The target is an AcrR family transcriptional regulator from Pseudomonadota.

Target sequence: MKTETTSSHAKLSTPRGRPREFDMDEILDKAIPVFCSRGYHGTSINDLAEGMQLTVGSIYKAFKDKRGVFLAVLGRQSSQRGAELSQVLAAAQSGRDKVQAALVFYAELSHGSKGREGCLVVSTAVELAALDAEIGARAAEAMQGREALLNQLIRQGKSDGSIPPHIDSAATGRLLLCLLQGLRVVGKTGKTRKEMLAVVDAAMKILS

Starting binder: MERRRKRELYREYLRVKEEARREDLYAEVYPYAIEFLERLDAGYSYSRLREELDEMRRALERARRRARR

Predicted structure:
Amino acid sequence: MKTETTSSHAKLSTPRGRPREFDMDEILDKAIPVFCSRGYHGTSINDLAEGMQLTVGSIYKAFKDKRGVFLAVLGRQSSQRGAELSQVLAAAQSGRDKVQAALVFYAELSHGSKGREGCLVVSTAVELAALDAEIGARAAEAMQGREALLNQLIRQGKSDGSIPPHIDSAATGRLLLCLLQGLRVVGKTGKTRKEMLAVVDAAMKILS
Amino acid sequence: MERRRKRELYREYLRVKEEARREDLYAEVYPYAIEFLERLDAGYSYSRLREELDEMRRALERARRRARR
């Protein structure tokens, strides 16, 4: 069966849905918590089969191996986070407010159950960057993208007067990237919302 | 053959991304950039990836028009 949506990712249109493509996003969404809780090396194909509600054979056919599943999961999580972040940034006006909105966005992901699950990109960067060039490149791409985004928002703030012109955009953008990764790591230890938002408040003083 | 064409799309993606970064317009294309990577990693066809990359290019062009002072 073919299913199309006008506002989201493409789905195949066939008389009968193909499991590989029809439910790809749903299947990957089921795999995300498995990798987030167990890490890459701690996750078996059987763990994935259970979480994704697929047979091992189906996983091999669709993804080739655990590595293929992980790359698709990494991409899926990054895209979801990026879409959410873009909506939050669109609601803010000044460059300073956009920086704050971005930091709050990551702080909100870094407490409670979301915090304990952790960020897949951070886990990939820690576990795999030295061991697997392609996975490492994807993790690096995600981090470089976040750094470039923060750098641009700071420059926008300097241009619109909401951030002092003396602020070094490149260095501060990198500092805030490090903070965002740290929030995700520390959030796995069970921090409260109030504690994480206090970090954001402290960080925003850097832009004064 | 399709793998080769997808690699060519990826190289084109990198060029568009770098253009946006150099012009301080990356935030405006960011959601399209990471969606392209998701679809690439999920094994989407060349034609779907081309469509997504075209959306990213159009987003950059819109951002360029808005950025004039």

All structures and outcomes here were computed, and none was measured experimentally.

## Round 1: positions 21, 34 and 41

Lysine in place of Arg21 in helix 1, with methionine in place of Ile34 and tyrosine in place of Asp41 in helix 2, increased predicted affinity. The starting binder could not be placed reliably, but now Lys21 lay against target Ala148 and Met34 against target Ser79. Tyr41 met the target's Gly75 and Arg138 and hydrogen-bonded to its Glu141. All three substitutions were kept, with their separate contributions unknown.

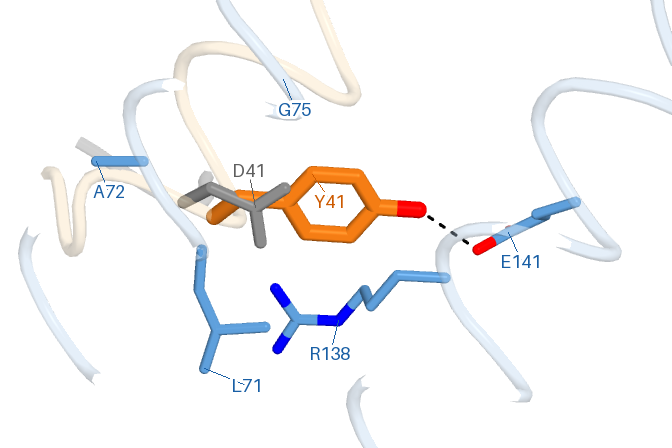
Tyrosine (orange) in place of Asp41 (gray), with target Leu71, Ala72, Gly75, Arg138 and Glu141 in blue. Each close-up shows one of several predicted models, with close polar atoms joined by dashes; the text goes by what most predictions agree on, which may be fewer bonds.

## Round 2: position 30

With glutamine in place of Tyr30 in helix 2, the binder was predicted to bind much more weakly. The tyrosine had covered target Gly82, Gly145 and Leu149, whereas the variant had no dependable placement. Glycines leave room for a broad ring, which a flexible amide probably replaced poorly. Tyr30 stayed.

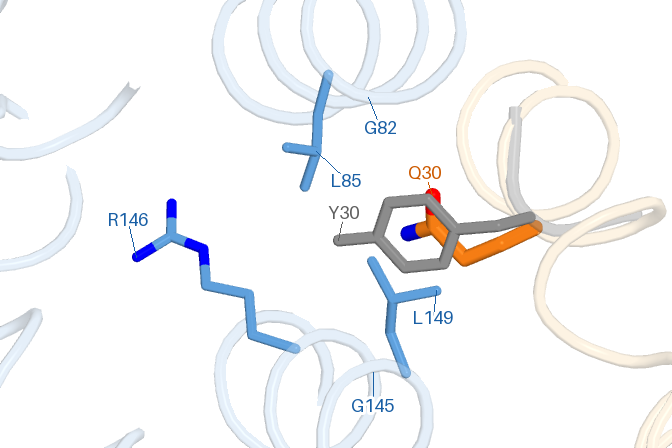
Glutamine in place of Tyr30, overlaid on the earlier pose beside target Gly82, Gly145 and Leu149.

## Round 3: position 41

Alanine in place of Tyr41 was predicted to be deleterious. The ring's packing and its hydrogen bond to target Glu141 gave way to glancing contacts with target Leu71, Ala72 and Arg138. The binder shifted, and its Arg48 lost a salt bridge to target Glu21. A methyl group seemed too short for this site, and tyrosine was retained.

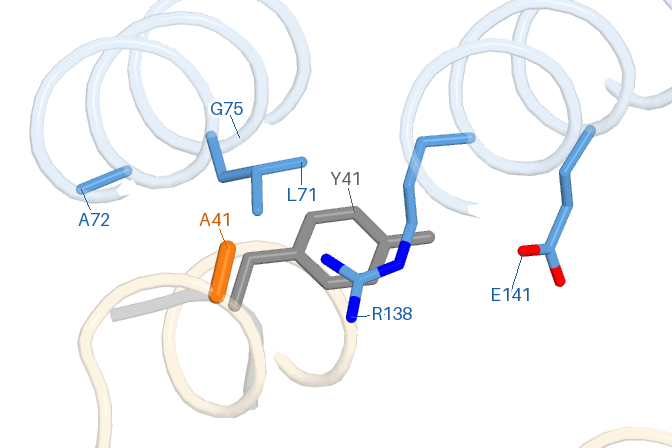
Alanine in place of Tyr41, near target Leu71, Ala72 and Arg138.

## Round 4: position 39

Predicted affinity decreased with glutamate in place of Arg39 in helix 2. The arginine had paired with target Asp25, while glutamate found no lasting partner. Binder Glu35 gained a hydrogen bond to target Ser79, but binder Tyr44 and Arg48 lost hold of target Glu21. Adding negative charge near this acidic patch was the likely cost, and Arg39 remained.

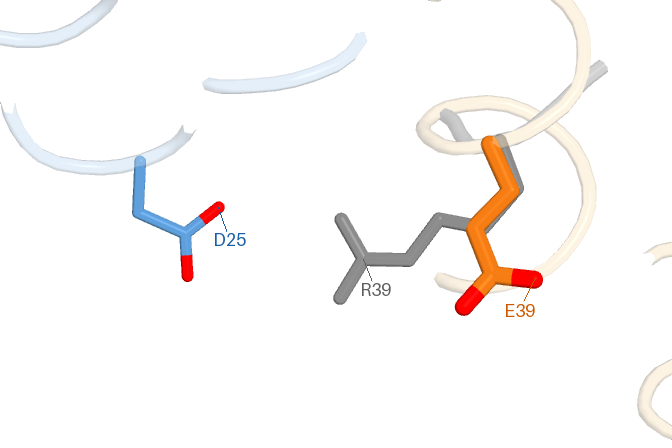
Glutamate in place of Arg39, with target Asp25.

## Round 5: positions 26, 34 and 41

Glutamine in place of Tyr26, phenylalanine in place of Met34 and glycine in place of Tyr41, all in helix 2, had a strongly negative predicted effect. Tyr26 had rested on target Gly145 and Ala148, its backbone hydrogen-bonded to target Gln152. Those contacts, and those of Met34 and Tyr41, became uncertain along with the whole pose. Losing both tyrosine rings may have mattered, but no substitution could be singled out, and none was kept.

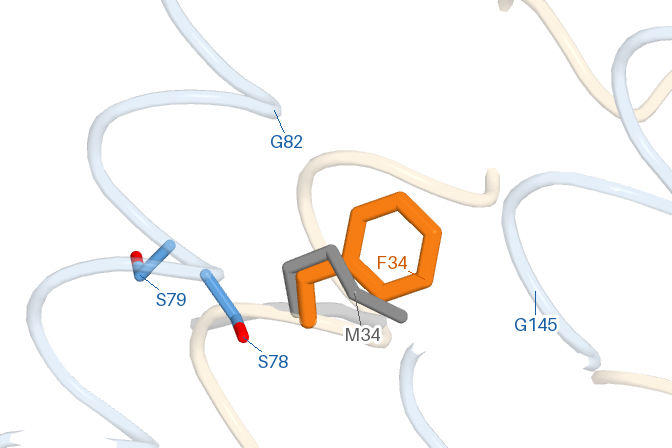
Phenylalanine in place of Met34, overlaid on the earlier pose near target Ser78, Ser79 and Gly82.

## Round 6: position 35

Threonine in place of Glu35 in helix 2 was predicted to tighten binding. Both side chains only grazed target Ser79, so the contacts did not explain the gain. Thr35 joined the best design so far.

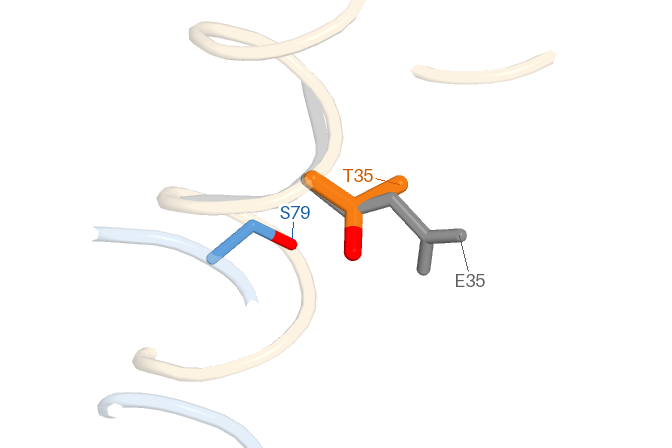
Threonine in place of Glu35, beside target Ser79.

## Round 7: positions 30 and 41

Predicted affinity fell sharply with phenylalanine in place of Tyr30 and asparagine in place of Tyr41. Phe30 still met target Gly82 and Leu149, but no longer Gly145. Asn41 kept the hydrogen bond that Tyr41 had been making to target Arg138, but packed against target Leu71 instead of that arginine. Binder Tyr10 also lost its hydrogen bond to target Glu141. Poorer packing at either position could have been responsible, and both tyrosines stayed.

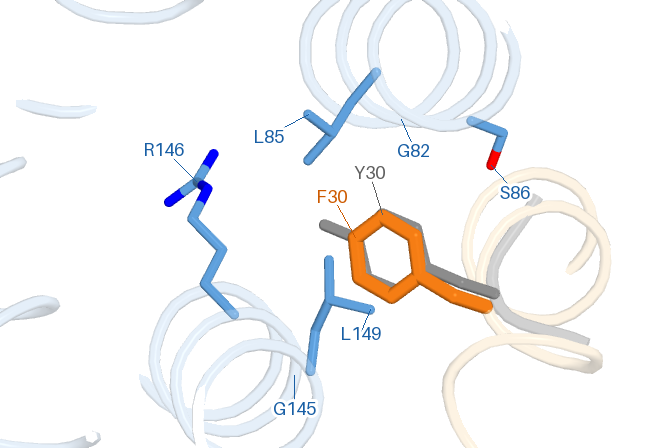
Phenylalanine in place of Tyr30, near target Gly82, Gly145 and Leu149.

## Round 8: position 30

Histidine in place of Tyr30 was predicted to be highly deleterious and was dropped. No reliable arrangement emerged. In this setting, the smaller, more polar ring apparently could not reproduce tyrosine's fit against target Gly82, Gly145 and Leu149.

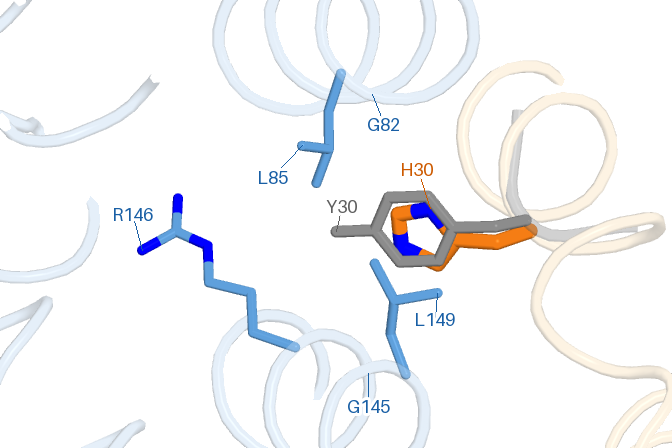
Histidine in place of Tyr30, overlaid on the earlier pose by target Gly82, Gly145 and Leu149.

## Round 9: position 17

Arginine in place of Lys17 in helix 1 was predicted to be neutral. Each offered a positive charge and only brushed target Glu141, so little had changed. Lysine remained.

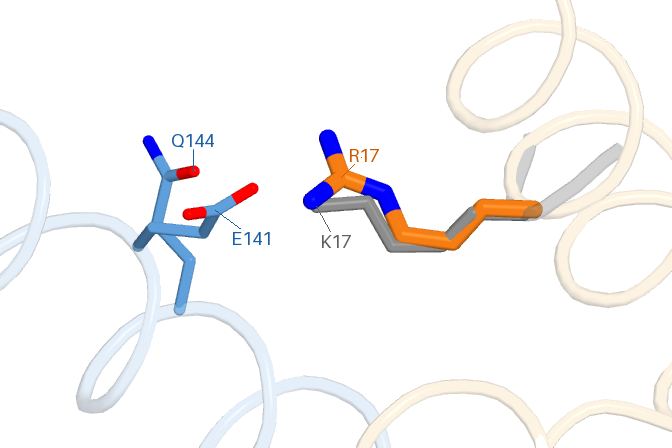
Arginine in place of Lys17, with target Glu141 and Gln144.

## Round 10: position 38

The predicted effect of serine in place of Glu38 in helix 2 was positive. Glutamate had lain against target Gly75, Arg76 and Ser79, forming a salt bridge to the arginine and a hydrogen bond to the serine, but it also sat near the negative charge of target Asp25. Ser38 kept just the Gly75 contact. Relief of repulsion or crowding may have outweighed the lost bonds, and serine was carried forward.

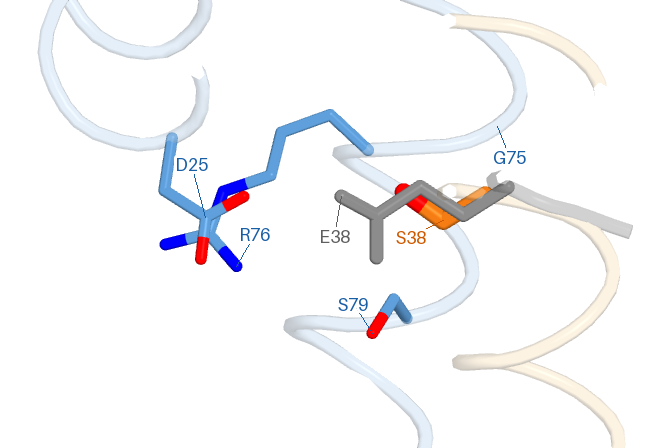
Serine in place of Glu38, among target Asp25, Gly75, Arg76 and Ser79.

## Round 11: positions 30 and 31

With histidine in place of Tyr30 and valine in place of Pro31 in helix 2, the binder was predicted to bind more tightly. The pose shifted. His30 left target Gly82 and Leu149, nestled against target Ala142 and Gly145, and hydrogen-bonded to the target's Arg146 and Glu141 backbone. Where proline had touched target Ser86, Val31 covered target Gly82 and made a backbone hydrogen bond to target Ser79.

In helix 1, Tyr10 switched its hydrogen bond from target Glu141 to Arg138, Lys17 paired with target Glu141, and Lys21 bonded to target Gln144. Binder Asp24 lost its links to target Gln152 and Arg155.

Histidine alone had been deleterious in the round 8 prediction. Replacing proline, which lacks a backbone NH, may have let the helix settle where histidine found partners, although Ser38 had also arrived since then. Both substitutions were kept.

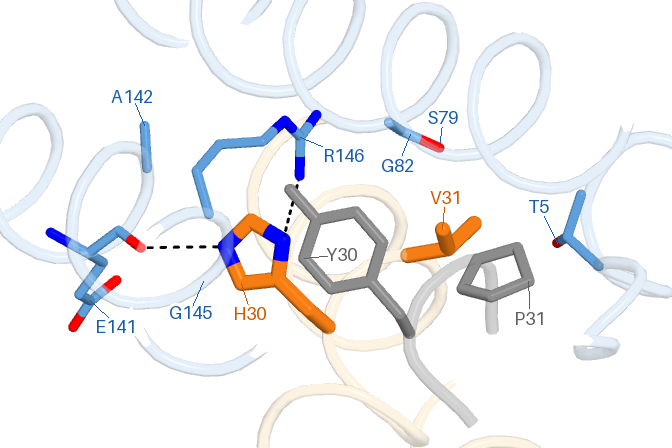
Histidine in place of Tyr30 and valine in place of Pro31, with target Ser79, Gly82, Glu141, Ala142, Gly145 and Arg146.

## Round 12: positions 39, 48 and 52

Glutamate in place of Arg39, with glutamate in place of Arg48 and glutamine in place of Glu52 in helix 3, left predicted affinity about the same. The arginines' salt bridges disappeared (Arg39 to target Glu21 and Asp25, Arg48 to target Glu21), as did binder Tyr44's contact with target Glu21. However, Glu39 paired with target Arg16 and Glu48 lay against target Arg18. Gln52 skimmed target Arg16 and removed a like charge near target Glu21. These changes plausibly offset the losses, unlike in round 4, but the set was not adopted.

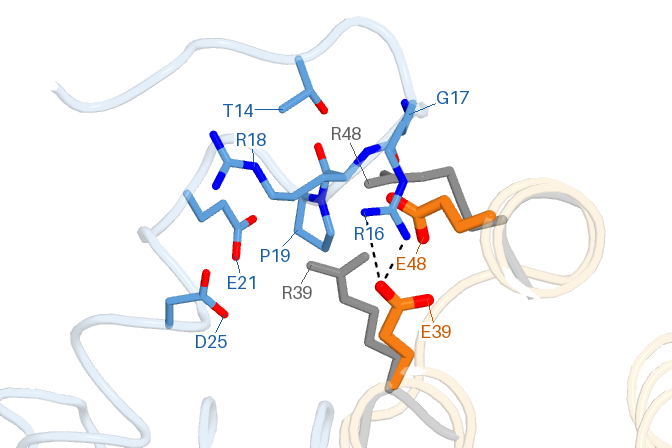
Glutamates in place of Arg39 and Arg48, with target Arg16, Arg18, Glu21 and Asp25.

## Round 13: positions 37, 42 and 55

Lysine in place of Leu37 and valine in place of Ala42 in helix 2, plus serine in place of Glu55 in helix 3, greatly decreased predicted affinity. Leucine had leaned on target Arg138. Lysine brought a like charge there, though it paired with target Glu141. Val42 kept contact with target Met24 but traded Phe63 for Ala72, and neither residue at binder position 55 engaged the target steadily.

Despite gains elsewhere, including binder Asp24's salt bridge to target Arg155, binder Tyr10 lost its bond to target Arg138, and binder Lys21 and Tyr26 left target Gln144. Repulsion at 37 or bulk at 42 could have been the cause. The set was discarded.

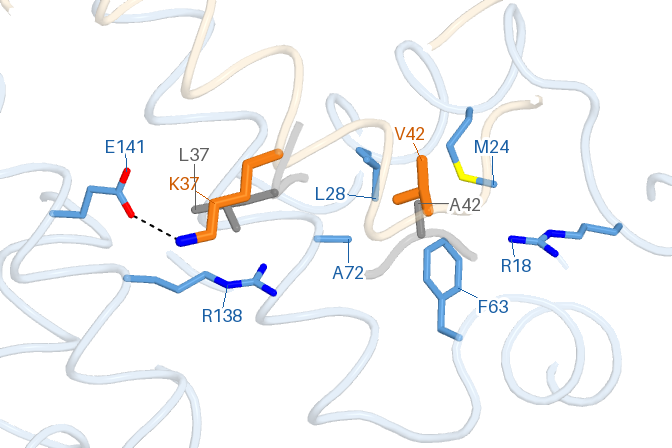
Lysine in place of Leu37 and valine in place of Ala42, with target Met24, Phe63, Ala72, Arg138 and Glu141.

## Round 14: positions 28 and 38

Much weaker binding was predicted for serine in place of Glu28 and threonine in place of Ser38, both in helix 2. Ser28 scarcely reached target Gln152, glutamate's hydrogen-bond partner. Thr38 lay against target Gly75 and Arg76, as Ser38 had come to do, but bonded to their backbones instead of that of target Ala72. Binder Met34 lost target Gly75 and Ala142, and binder Gly43 lost its backbone bond to target Ala62. The extra methyl may have nudged the helix, though its effect was not isolated. Neither substitution was kept.

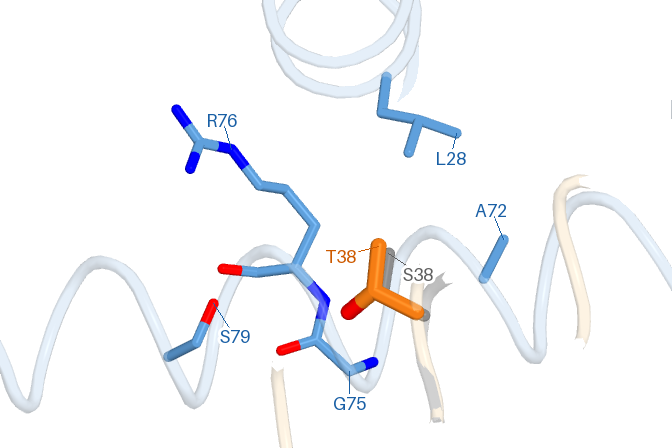
Threonine in place of Ser38, beside target Ala72, Gly75 and Arg76.

## Round 15: positions 21 and 39

Leucine in place of Lys21 and isoleucine in place of Arg39 were together predicted to be very deleterious. The complex could no longer be modelled with confidence. Hydrocarbon side chains could supply neither lysine's hydrogen bond to target Gln144 nor arginine's salt bridges to target Glu21 and Asp25, which probably contributed. Lys21 and Arg39 stayed.

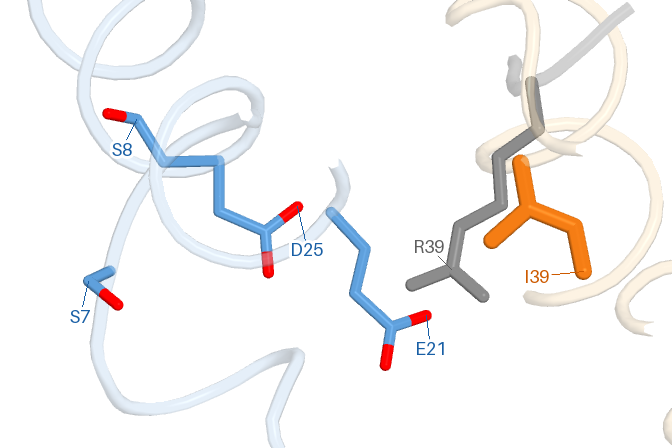
Isoleucine in place of Arg39, with target Glu21 and Asp25.

## Round 16: positions 28, 34 and 35

Tyrosine in place of Glu28, arginine in place of Met34 and serine in place of Thr35 had a large negative predicted effect. The variant's placement was unreliable. Previously, Glu28 had hydrogen-bonded to target Gln152 and Thr35 to target Ser79, while Met34 lay among target Gly75, Ser78, Ser79, Glu141 and Ala142. Burying a charge in methionine's snug site was a plausible cause, though untested alone. All three were dropped.

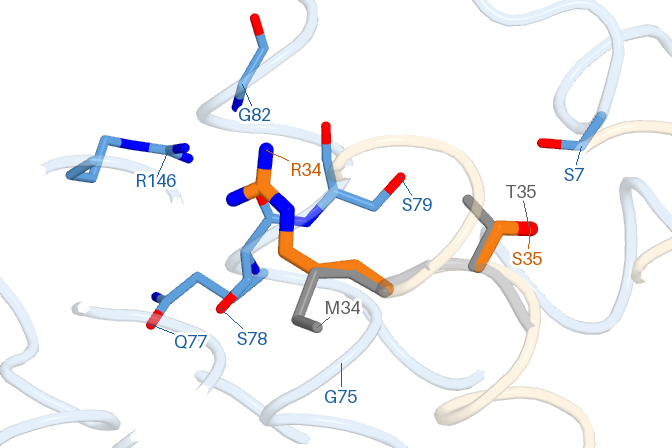
Arginine in place of Met34 and serine in place of Thr35, overlaid on the earlier pose near target Gly75, Ser78 and Ser79.

## Round 17: positions 45 and 55

Predicted affinity was essentially unchanged by threonine in place of Ser45, in the loop after helix 2, and methionine in place of Glu55. Neither position made persistent target contact before or after, which probably explained the indifference. The best design so far stood.

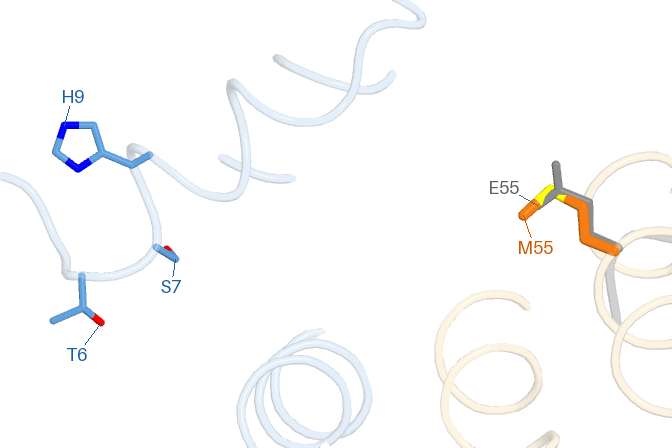
Methionine in place of Glu55, with target Thr6, Ser7 and His9.

## What this target wants

The overall best was the round 11 design, with Lys21, His30, Val31, Met34, Thr35, Ser38 and Tyr41. It had a confidently modelled interface and was predicted to bind far more tightly than the starting binder.

Final sequence: MERRRKRELYREYLRVKEEAKREDLYAEVHVYAMTFLSRLYAGYSYSRLREELDEMRRALERARRRARR

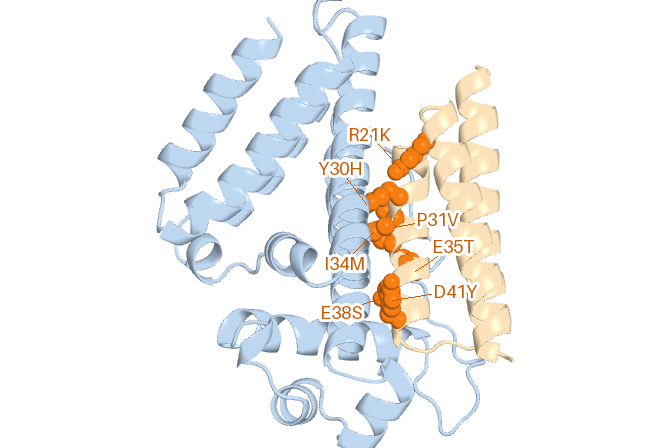
The final complex, with the target pale blue, the binder pale orange and the side chains that differ from the start as orange spheres.

The predictions favored an interface carried by binder helix 2, lying across target helices rich in glycine and alanine. The clearest preferences, each tested singly, were a large aromatic at 41 against target Arg138, serine over glutamate at 38, and threonine over glutamate at 35. Position 30 favored tyrosine while Pro31 was present, and histidine only in a design with Val31 and Ser38. Arg39 suited the target's acidic Glu21 and Asp25, and reversing its charge was tolerated only alongside changes at 48 and 52.

Grouped substitutions gave less certain support for flexible, nonpolar Met34, hydrophobic Leu37, small Ala42, aromatic Tyr26, and hydrogen bonds from Lys21 and Glu28. Positions 45 and 55 appeared tolerant. The predictions argued against shrinking Tyr41 or replacing Tyr30 alone with glutamine or histidine and, more tentatively, against positive charge at 34 or 37 and branched side chains at 38 or 42.